# Side-chain changes in a minibinder against an Actinokineospora polyketide cyclase

The target is a polyketide cyclase from Actinokineospora.

Target sequence: MPAVPTHSATRFVPAPVGAVWPVVSEASRLPDWCSFADRVDVVSGSGVGQLRLARALLDGGRRQEVDQEVVEFEPGARVAWRQLAERVEDAPAPVRATGVVFRVVLAPEGDGTRVRFETSRTPVGLGNLLALHLFGGPRLTRTLDESLVRLTRSLA

Starting minibinder, 88 residues: SEEERRRLARLEITDRQYRDLFEEFFAWHRRLPGGGRSLEDVRRSARRMFETLLGVYEDLYDSARARGEEPMPFDEFARRFREFAARH

Predicted complex (target, then binder):
């Protein structure tokens, strides 16, 4: 089993696509709604190929940095980024999964927007696959849903 | 060991719960492809993997308690493993 199914959450956001899109697509806006980054800076570029640096504090106050690259960018419709190298306290973090991608898909619905937030990844080895299945999957889904709750609040 | 007993008590895991789940895990682990290893080597490998998963459970338990939330009971962890093992 080399891949794990996509984890996702979907919510109706009572705001038009034009209001939702800037919030979900701009790197500097991710911390306003995504629950897994405290700060995201653009390193270079725009659209597909944009490089970003995400920063967060982990348990115990340990500093985390993750390089990101935008891999899908359709204005008003979808944006996706992949997670690249991760560092904790300036040292390379263990690689537990490869091909980690996050994606936001917008669809107009009435006067608002149906927003799907999803992630996929390939765990490295059987141990990480088991851990993802037993613990990580439900946590990932909850994290995605909580982010959509925050997104809704930020636009209400 | 004494440290291990304290750890299990803190996580609200009885010796019976630990033993029973490990034996189920070992039985599942033995079904995996593994050329030419002795039963003792397979059991040792299963123990290491089980302890890794228990470490993840411990982190989640402690995190939930720190947030004032109800942590996943060990029986729920066991139930999830049984579902996974049945589908593999």
């Amino acid at each position: 089993m080399p891949a794990v199914p996509t984890h996702s959450a979907t919510r109706f956001v009572p705001a038009p696509v034009g209001a939702v899109w800037p919030v979900v697509s701009e790197a500097s806006r991710l911390p306003d709604w995504c629950s897994f980054a405290d700060r995201v800076d653009v390193v270079s570029g725009s659209g597909v190929g944009q490089l970003r640096l995400a920063r967060a504090l982990l348990d115990g106050g340990r500093r985390q940095e993750v390089d990101q690259e935008v891999v899908e960018f359709e204005p008003g419709a979808r944006v996706a980024w992949r997670q690249l190298a991760e560092r904790v306290e300036d040292a390379p973090a263990p690689v537990r999964a490869t091909g980690v991608v996050f994606r936001v898909v917008l669809a107009p619905e009435g006067d608002g927007t149906r927003v799907r937030f999803e992630t996929s990844r390939t765990p490295v080895g059987l141990g990480n696959l088991l851990a993802l299945h037993l613990f990580g999957g439900p946590r990932l889904t909850r994290t995605l849903d909580e982010s959509l709750v925050r997104l809704t609040r930020s636009l209400a | 060991s004494e440290e291990e007993r304290r750890r299990l008590a803190r996580l609200e895991i009885t010796d019976r719960q630990y033993r029973d789940l490990f034996e189920e895990f070992f039985a599942w682990h033995r079904r995996l492809p593994g050329g030419g290893r002795s039963l003792e080597d397979v059991r040792r490998s299963a123990r290491r993997m089980f302890e890794t998963l228990l470490g993840v459970y411990e982190d989640l338990y402690d995190s939930a308690r720190a947030r004032g939330e109800e942590p996943m009971p060990f029986d729920e962890f066991a139930r999830r493993f049984r579902e996974f093992a049945a589908r593999h």

Every structure and binding outcome described here is a computed prediction, and none comes from an experiment.

1. E4Q/V56N is predicted to bind far more tightly than the starting design, which cannot be placed reliably on the target. N56, in binder helix 3, hydrogen-bonds to target N128 and lies against target A131 and F135, while Q4, in helix 1, makes no lasting contact. An amide offers a hydrogen bond that a valine side chain cannot, so V56N is the likelier cause, although the two changes are not separated. This mutant becomes the template, the best design so far, on which new changes are made.

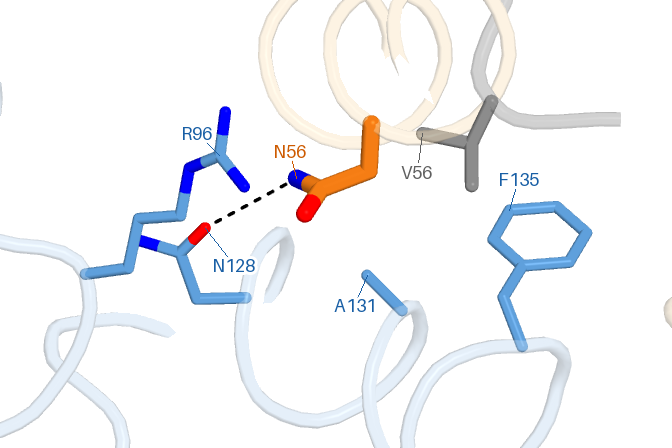
V56N beside target R96, N128, A131 and F135, with the old side chain in gray, the new one in orange and target residues in blue. Throughout, dashed lines are the polar contacts of just the one model drawn; the discussion ignores those that don't recur across predictions.

2. D59P/A66M is predicted to bind much more weakly than the template. Binder D59 forms a salt bridge with target R96, which proline gives up, while M66 touches the target's own D59 just as alanine does. Binder M49 gains target G127, but binder L53 loses target L134 and F135. Proline probably costs twice, removing a charge and disturbing helix 3. Neither change is kept.

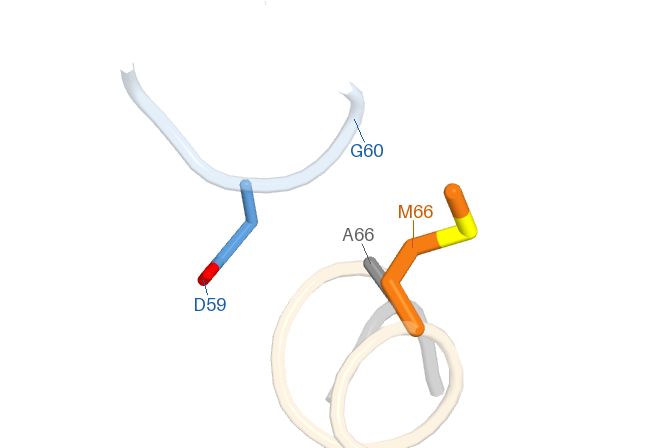
A66M with target D59 and G60.

3. H29Y/F77L is predicted to impair binding severely. In binder helix 2, H29 only grazes target L126, and Y29 finds no steady partner. In helix 4, L77 still meets target L134 and F135, but the binder shifts. Its R80 and E83 reach target H133 and its R67 nears the like-charged target R142, while its F25, M49 and T52 lose target L130, L126 and G127, respectively. The new seating seems a poor trade, though either change could cause it.

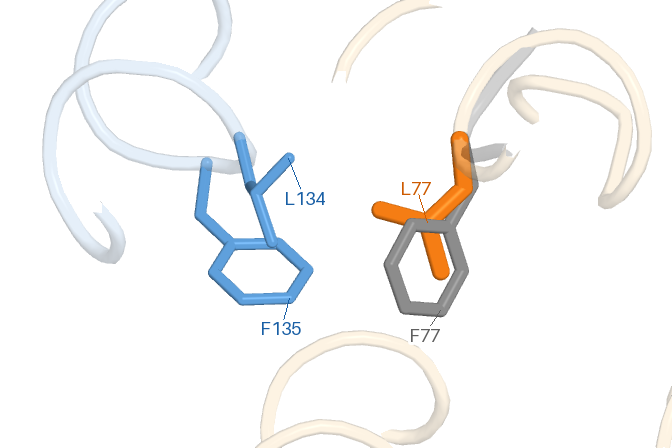
F77L with target L134 and F135, the old binder superimposed on the new pose.

4. With L53Q/F84Y, the modelled interaction gets far weaker. Binder L53, in helix 3, sits among target L130, A131, L134 and F135. Glutamine hydrogen-bonds to the backbone of target G127 but lets go of F135. In helix 4, Y84 keeps target L130 and H133 while losing P2 and L134, and the hydrogen bond from binder N56 to target N128 also disappears. Both changes bring polar groups to a greasy surface, where shedding their water is probably not repaid.

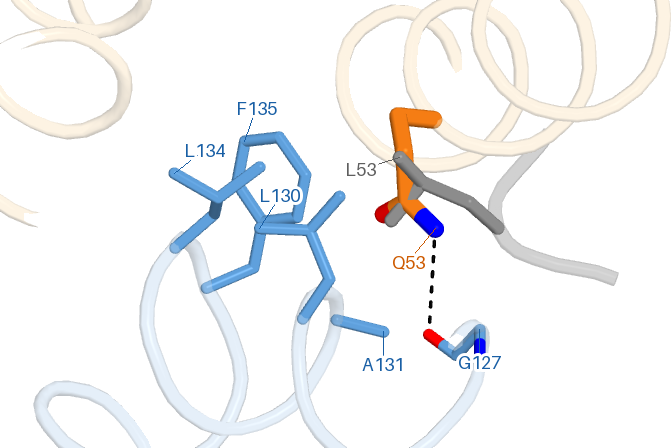
L53Q among target G127, L130, A131, L134 and F135.

5. L60W/S63H is predicted to destabilize the complex greatly. In helix 3 of the template, L60 rests on target F135 and R139, and S63 hydrogen-bonds to target D59. The mutant has no well-defined binding mode, so its contacts cannot be read. Both replacements are larger, and crowding on successive turns of the helix is a plausible explanation.

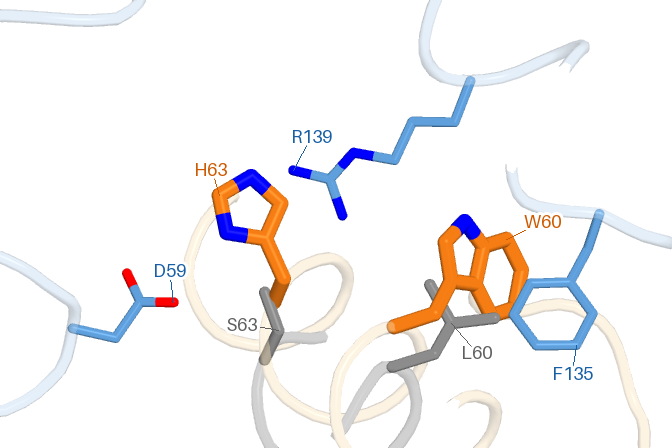
L60W and S63H with target D59, F135 and R139.

6. N56L/L60F is predicted to bind far worse. Leucine is close to asparagine in size but cannot make binder N56's hydrogen bond to target N128, and phenylalanine puts a rigid ring where binder L60 meets target F135 and R139. No dependable complex emerges. Lost polar pairing, added bulk or both could be responsible.

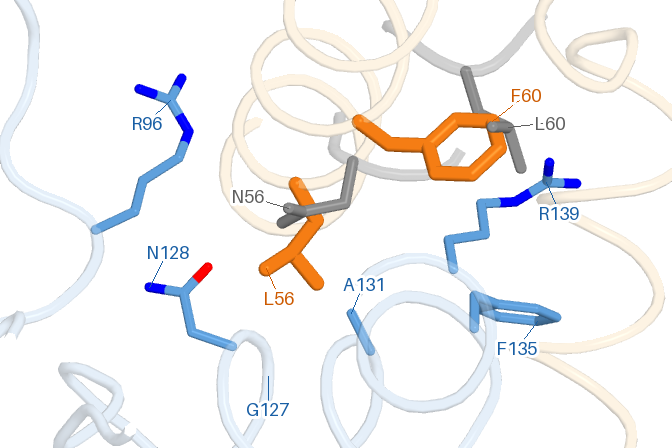
N56L and L60F with target R96, G127, N128, A131, F135 and R139.

7. For S63H/F84W, predicted binding is much weaker. Binder H63 preserves serine's hydrogen bond to target D59 but not its packing there, and W84 holds target P2, L130 and L134 while losing H133. Elsewhere, binder R67 loses its salt bridge to target D59, and binder M72 and F81 come away from target F135 and L130, respectively. The larger side chains may keep most of their own contacts at the price of holding their neighbours off the surface.

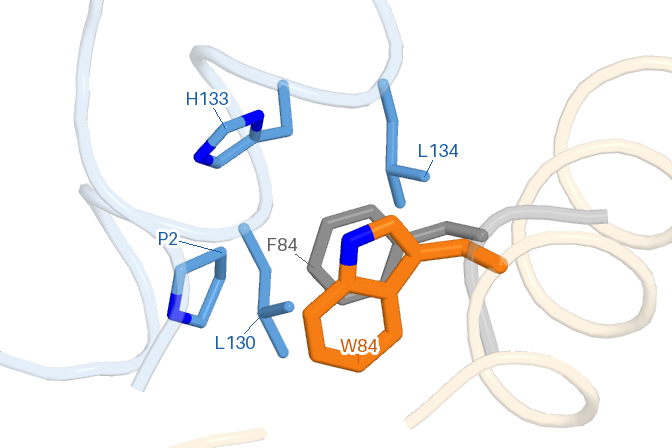
F84W with target P2, L130, H133 and L134.

8. Y57I/F81L leaves predicted binding about the same. In binder helix 3, I57 takes over tyrosine's contact with target F135. In helix 4, L81 only brushes target L130 and L134, against which F81 sits properly. Other contacts rearrange: binder G55 gains a backbone hydrogen bond to target R96, for example, while binder F25 and W28 lose target L130 and L126, respectively. Gains may offset losses, and neither ring seems indispensable in this pairing. The template stays as it is.

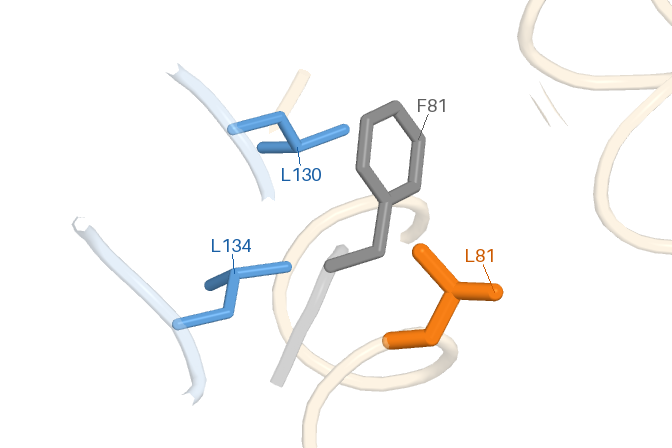
F81L with target L130 and L134.

9. R80G/F81I is predicted to impair binding greatly. In helix 4 of the template, R80 hydrogen-bonds to the backbone of target L134, and F81 covers target L130 and L134. The mutant no longer settles convincingly on the target. Glycine removes the hydrogen-bonding side chain and favors helices poorly, and isoleucine branches close to the backbone, so this stretch may lose both its shape and its fit.

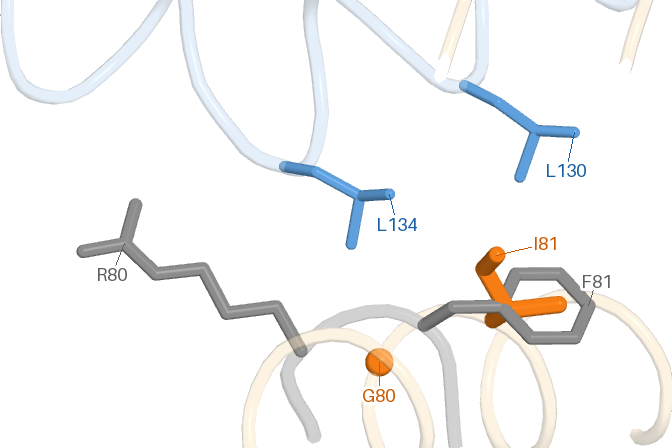
R80G and F81I with target L130 and L134.

10. With D59E/A66R, the complex is predicted to be much less stable. Binder E59 keeps the negative charge yet hardly reaches target R96, suggesting that the salt bridge depends on aspartate's geometry. Further along helix 3, R66 turns alanine's simple contact with target D59 into a salt bridge, but it also approaches the positive target R62. Binder R67 loses its own bridge to target D59, and binder F81 loses target L130. The new ion pair appears merely to displace an existing one.

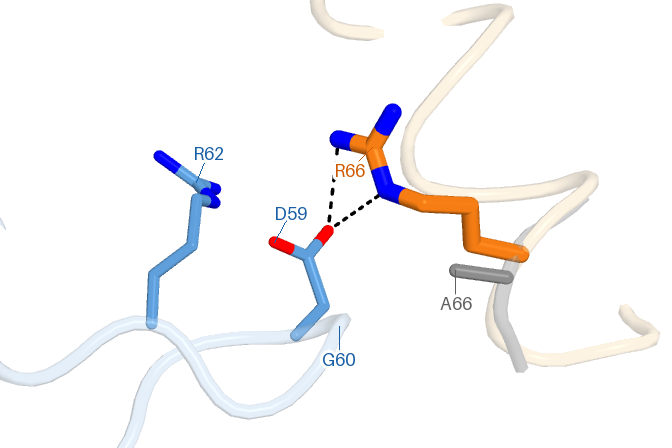
A66R with target D59, G60 and R62.

11. Y57F/D59P is predicted to bind far more weakly. No trustworthy placement is found for this mutant. Phenylalanine retains the ring that binder Y57 lays against target F135, whereas proline removes the charge that pairs with target R96 and interrupts the backbone hydrogen bonding of helix 3. D59P, shared with mutant 2, is the stronger suspect, although neither mutant tests it alone.

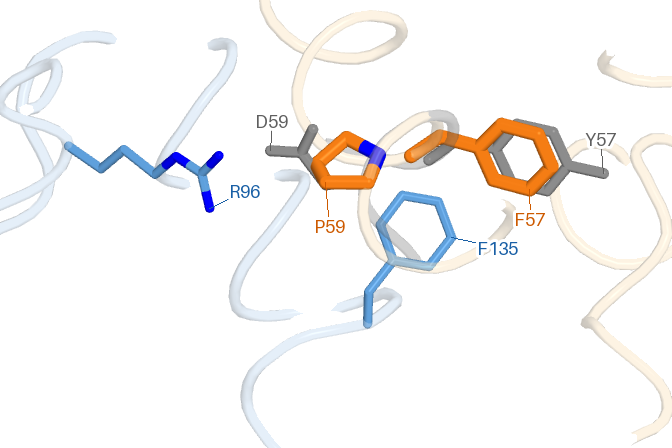
Y57F and D59P with target R96 and F135, the mutant superimposed on the earlier design's pose.

12. E40D/M49S is predicted to bind more tightly. Both positions are in binder helix 3. Residue 40 has no persistent target contact as either acid, and S49 touches target L126 as methionine does. The gains lie elsewhere: binder W28 now reaches target P2, and binder L32 reaches target M1. A smaller residue at 49 may let helix 2 and the following loop settle against the target's N-terminus, but an indirect effect of E40D cannot be excluded. Both changes join E4Q/V56N in the new template.

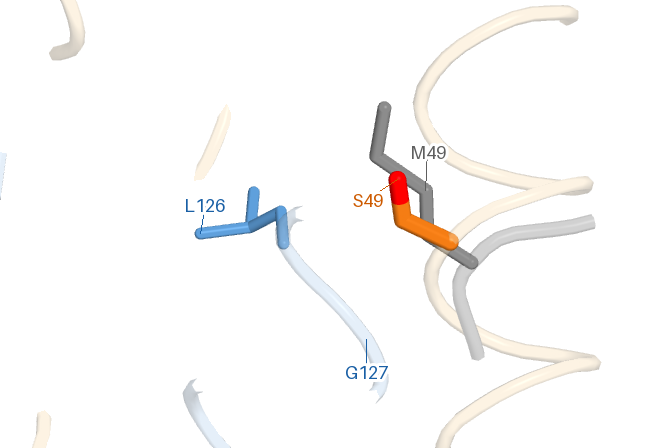
M49S with target L126 and G127.

13. F25I/F81V makes the modelled interaction far weaker than the new template's. Binder F25, in helix 2, and F81, in helix 4, converge on target L130, with F81 also touching target L134. With two smaller, beta-branched side chains, the binder's position becomes uncertain. Since leucine at 81 is tolerated in mutant 8, losing that ring is probably not the whole explanation. Branching, or thinning the cover of L130 from two sides at once, may matter more.

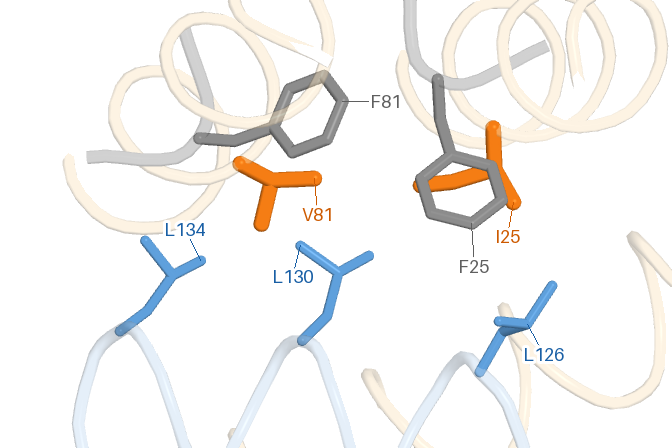
F25I and F81V with target L126, L130 and L134.

14. S63K/R80V is predicted to bind worse. Binder K63 replaces serine's hydrogen bond to target D59 with a positive charge close to target R62. Binder V80 still touches target L134 but cannot hydrogen-bond to its backbone as arginine does, and the neighbouring F81 loses target L130. The missing hydrogen bonds and added repulsion are a reasonable account of the decline.

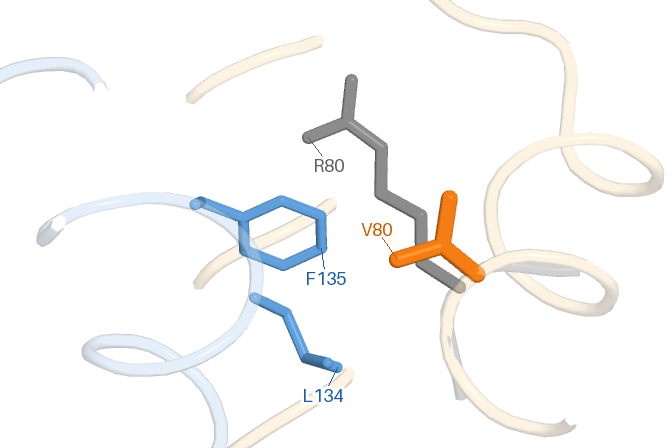
R80V with target L134 and F135.

15. L53F/R67M is predicted to destabilize the complex. Binder F53 keeps all of leucine's partners and adds target G127, but binder N56 and Y57 lose target F135, perhaps displaced by the ring. Binder M67 stays against target D59 and relieves arginine's close approach to target R139, at the cost of the salt bridge to D59. Broader contact at one position does not guarantee a better interface, although the lost ion pair could equally explain this result.

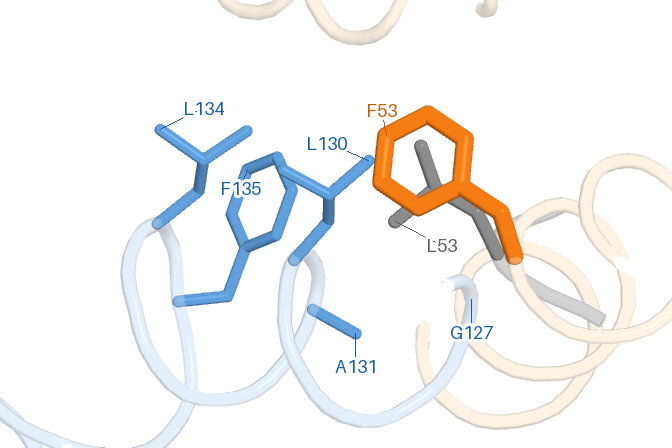
L53F among target G127, L130, A131, L134 and F135.

16. With W28Y/L60H, the modelled interaction gets weaker. Binder W28, in helix 2, spans target P2, L126 and L130, whereas tyrosine reaches only L126. Binder H60 keeps target F135 but loses R139. Nearby packing reshuffles, with binder F25 replacing S49 against target L126, and binder L53 trading target L134 for G127. Tyrosine seems too small to cover the indole's span, and histidine may be too polar for leucine's place.

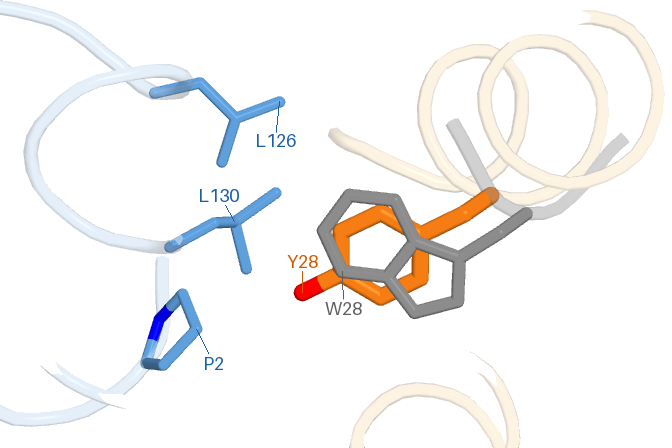
W28Y with target P2, L126 and L130.

17. N56Y/F81R is predicted to bind much worse. In the template, N56 fits among target R96, A131 and F135 while hydrogen-bonding to target N128, and F81 lies on target L130 and L134. The mutant yields no credible docked arrangement. Tyrosine is probably too bulky for the first site, and arginine would bring a charge onto the leucines of the second.

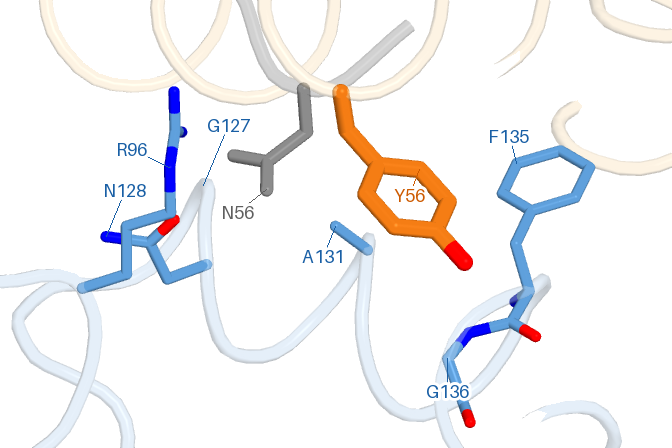
N56Y with target R96, G127, N128, A131, F135 and G136.

18. W28F/N56L is predicted to impair binding sharply. Binder F28, like the tyrosine in mutant 16, holds target L126 but loses P2 and L130. Binder F25 and H29 move onto L126 as S49 leaves it. Binder L56 still meets target R96 and A131, but loses F135 and the hydrogen bond to N128. The drop is larger than in mutant 16, which hints that the amide at 56 matters, though the comparison does not isolate it. The template is unchanged.

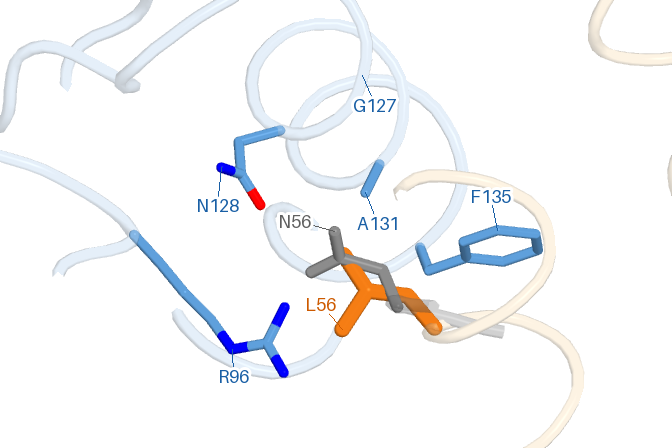
N56L with target R96, G127, N128, A131 and F135.

The best design overall is mutant 12, which carries E4Q/E40D/M49S/V56N. It is predicted to bind far more tightly than the starting design, and its interface is modelled with confidence.

Final sequence: SEEQRRRLARLEITDRQYRDLFEEFFAWHRRLPGGGRSLDDVRRSARRSFETLLGNYEDLYDSARARGEEPMPFDEFARRFREFAARH

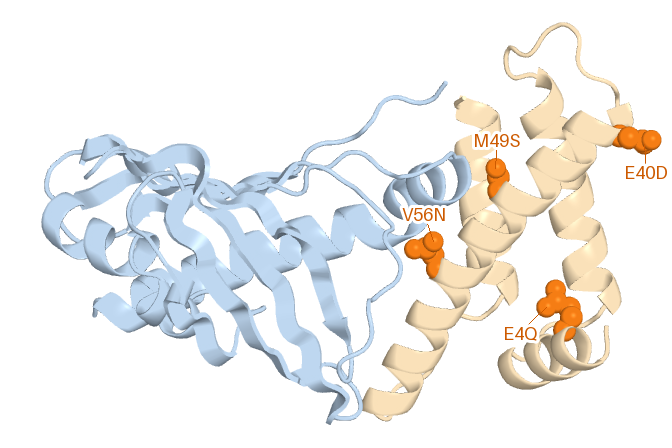
The whole final complex, with the target in pale blue, the binder in pale orange and the side chains that differ from the start as orange spheres.

The predictions favor a binder that covers the hydrophobic helical surface formed by target L126, L130, A131, L134 and F135. Binder L53 lies at the centre, surrounded by F25, Y57, L60, M72, F77, F81 and F84. Leucine is favored at 53 and 60 and phenylalanine at 25, 77 and 84, while 57 and 81 together accept isoleucine and leucine. Tryptophan at binder 28 links this patch to the target's N-terminus, a contact that appears with serine at 49 and aspartate at 40.

Around that core, the predictions favor closely fitted polar pairs: binder N56 with target N128, binder D59 with target R96, binder S63 and R67 with target D59, and binder R80 with the backbone of target L134. In the binder, they disfavor proline at 59, glycine at 80, extra bulk at 53, 56, 60, 63 or 84, smaller rings at 28, beta-branched residues at 81, polar or charged groups on the hydrophobic patch, and new positive charge near target R62. Because every mutant carries two changes, each of these single-position preferences remains an inference.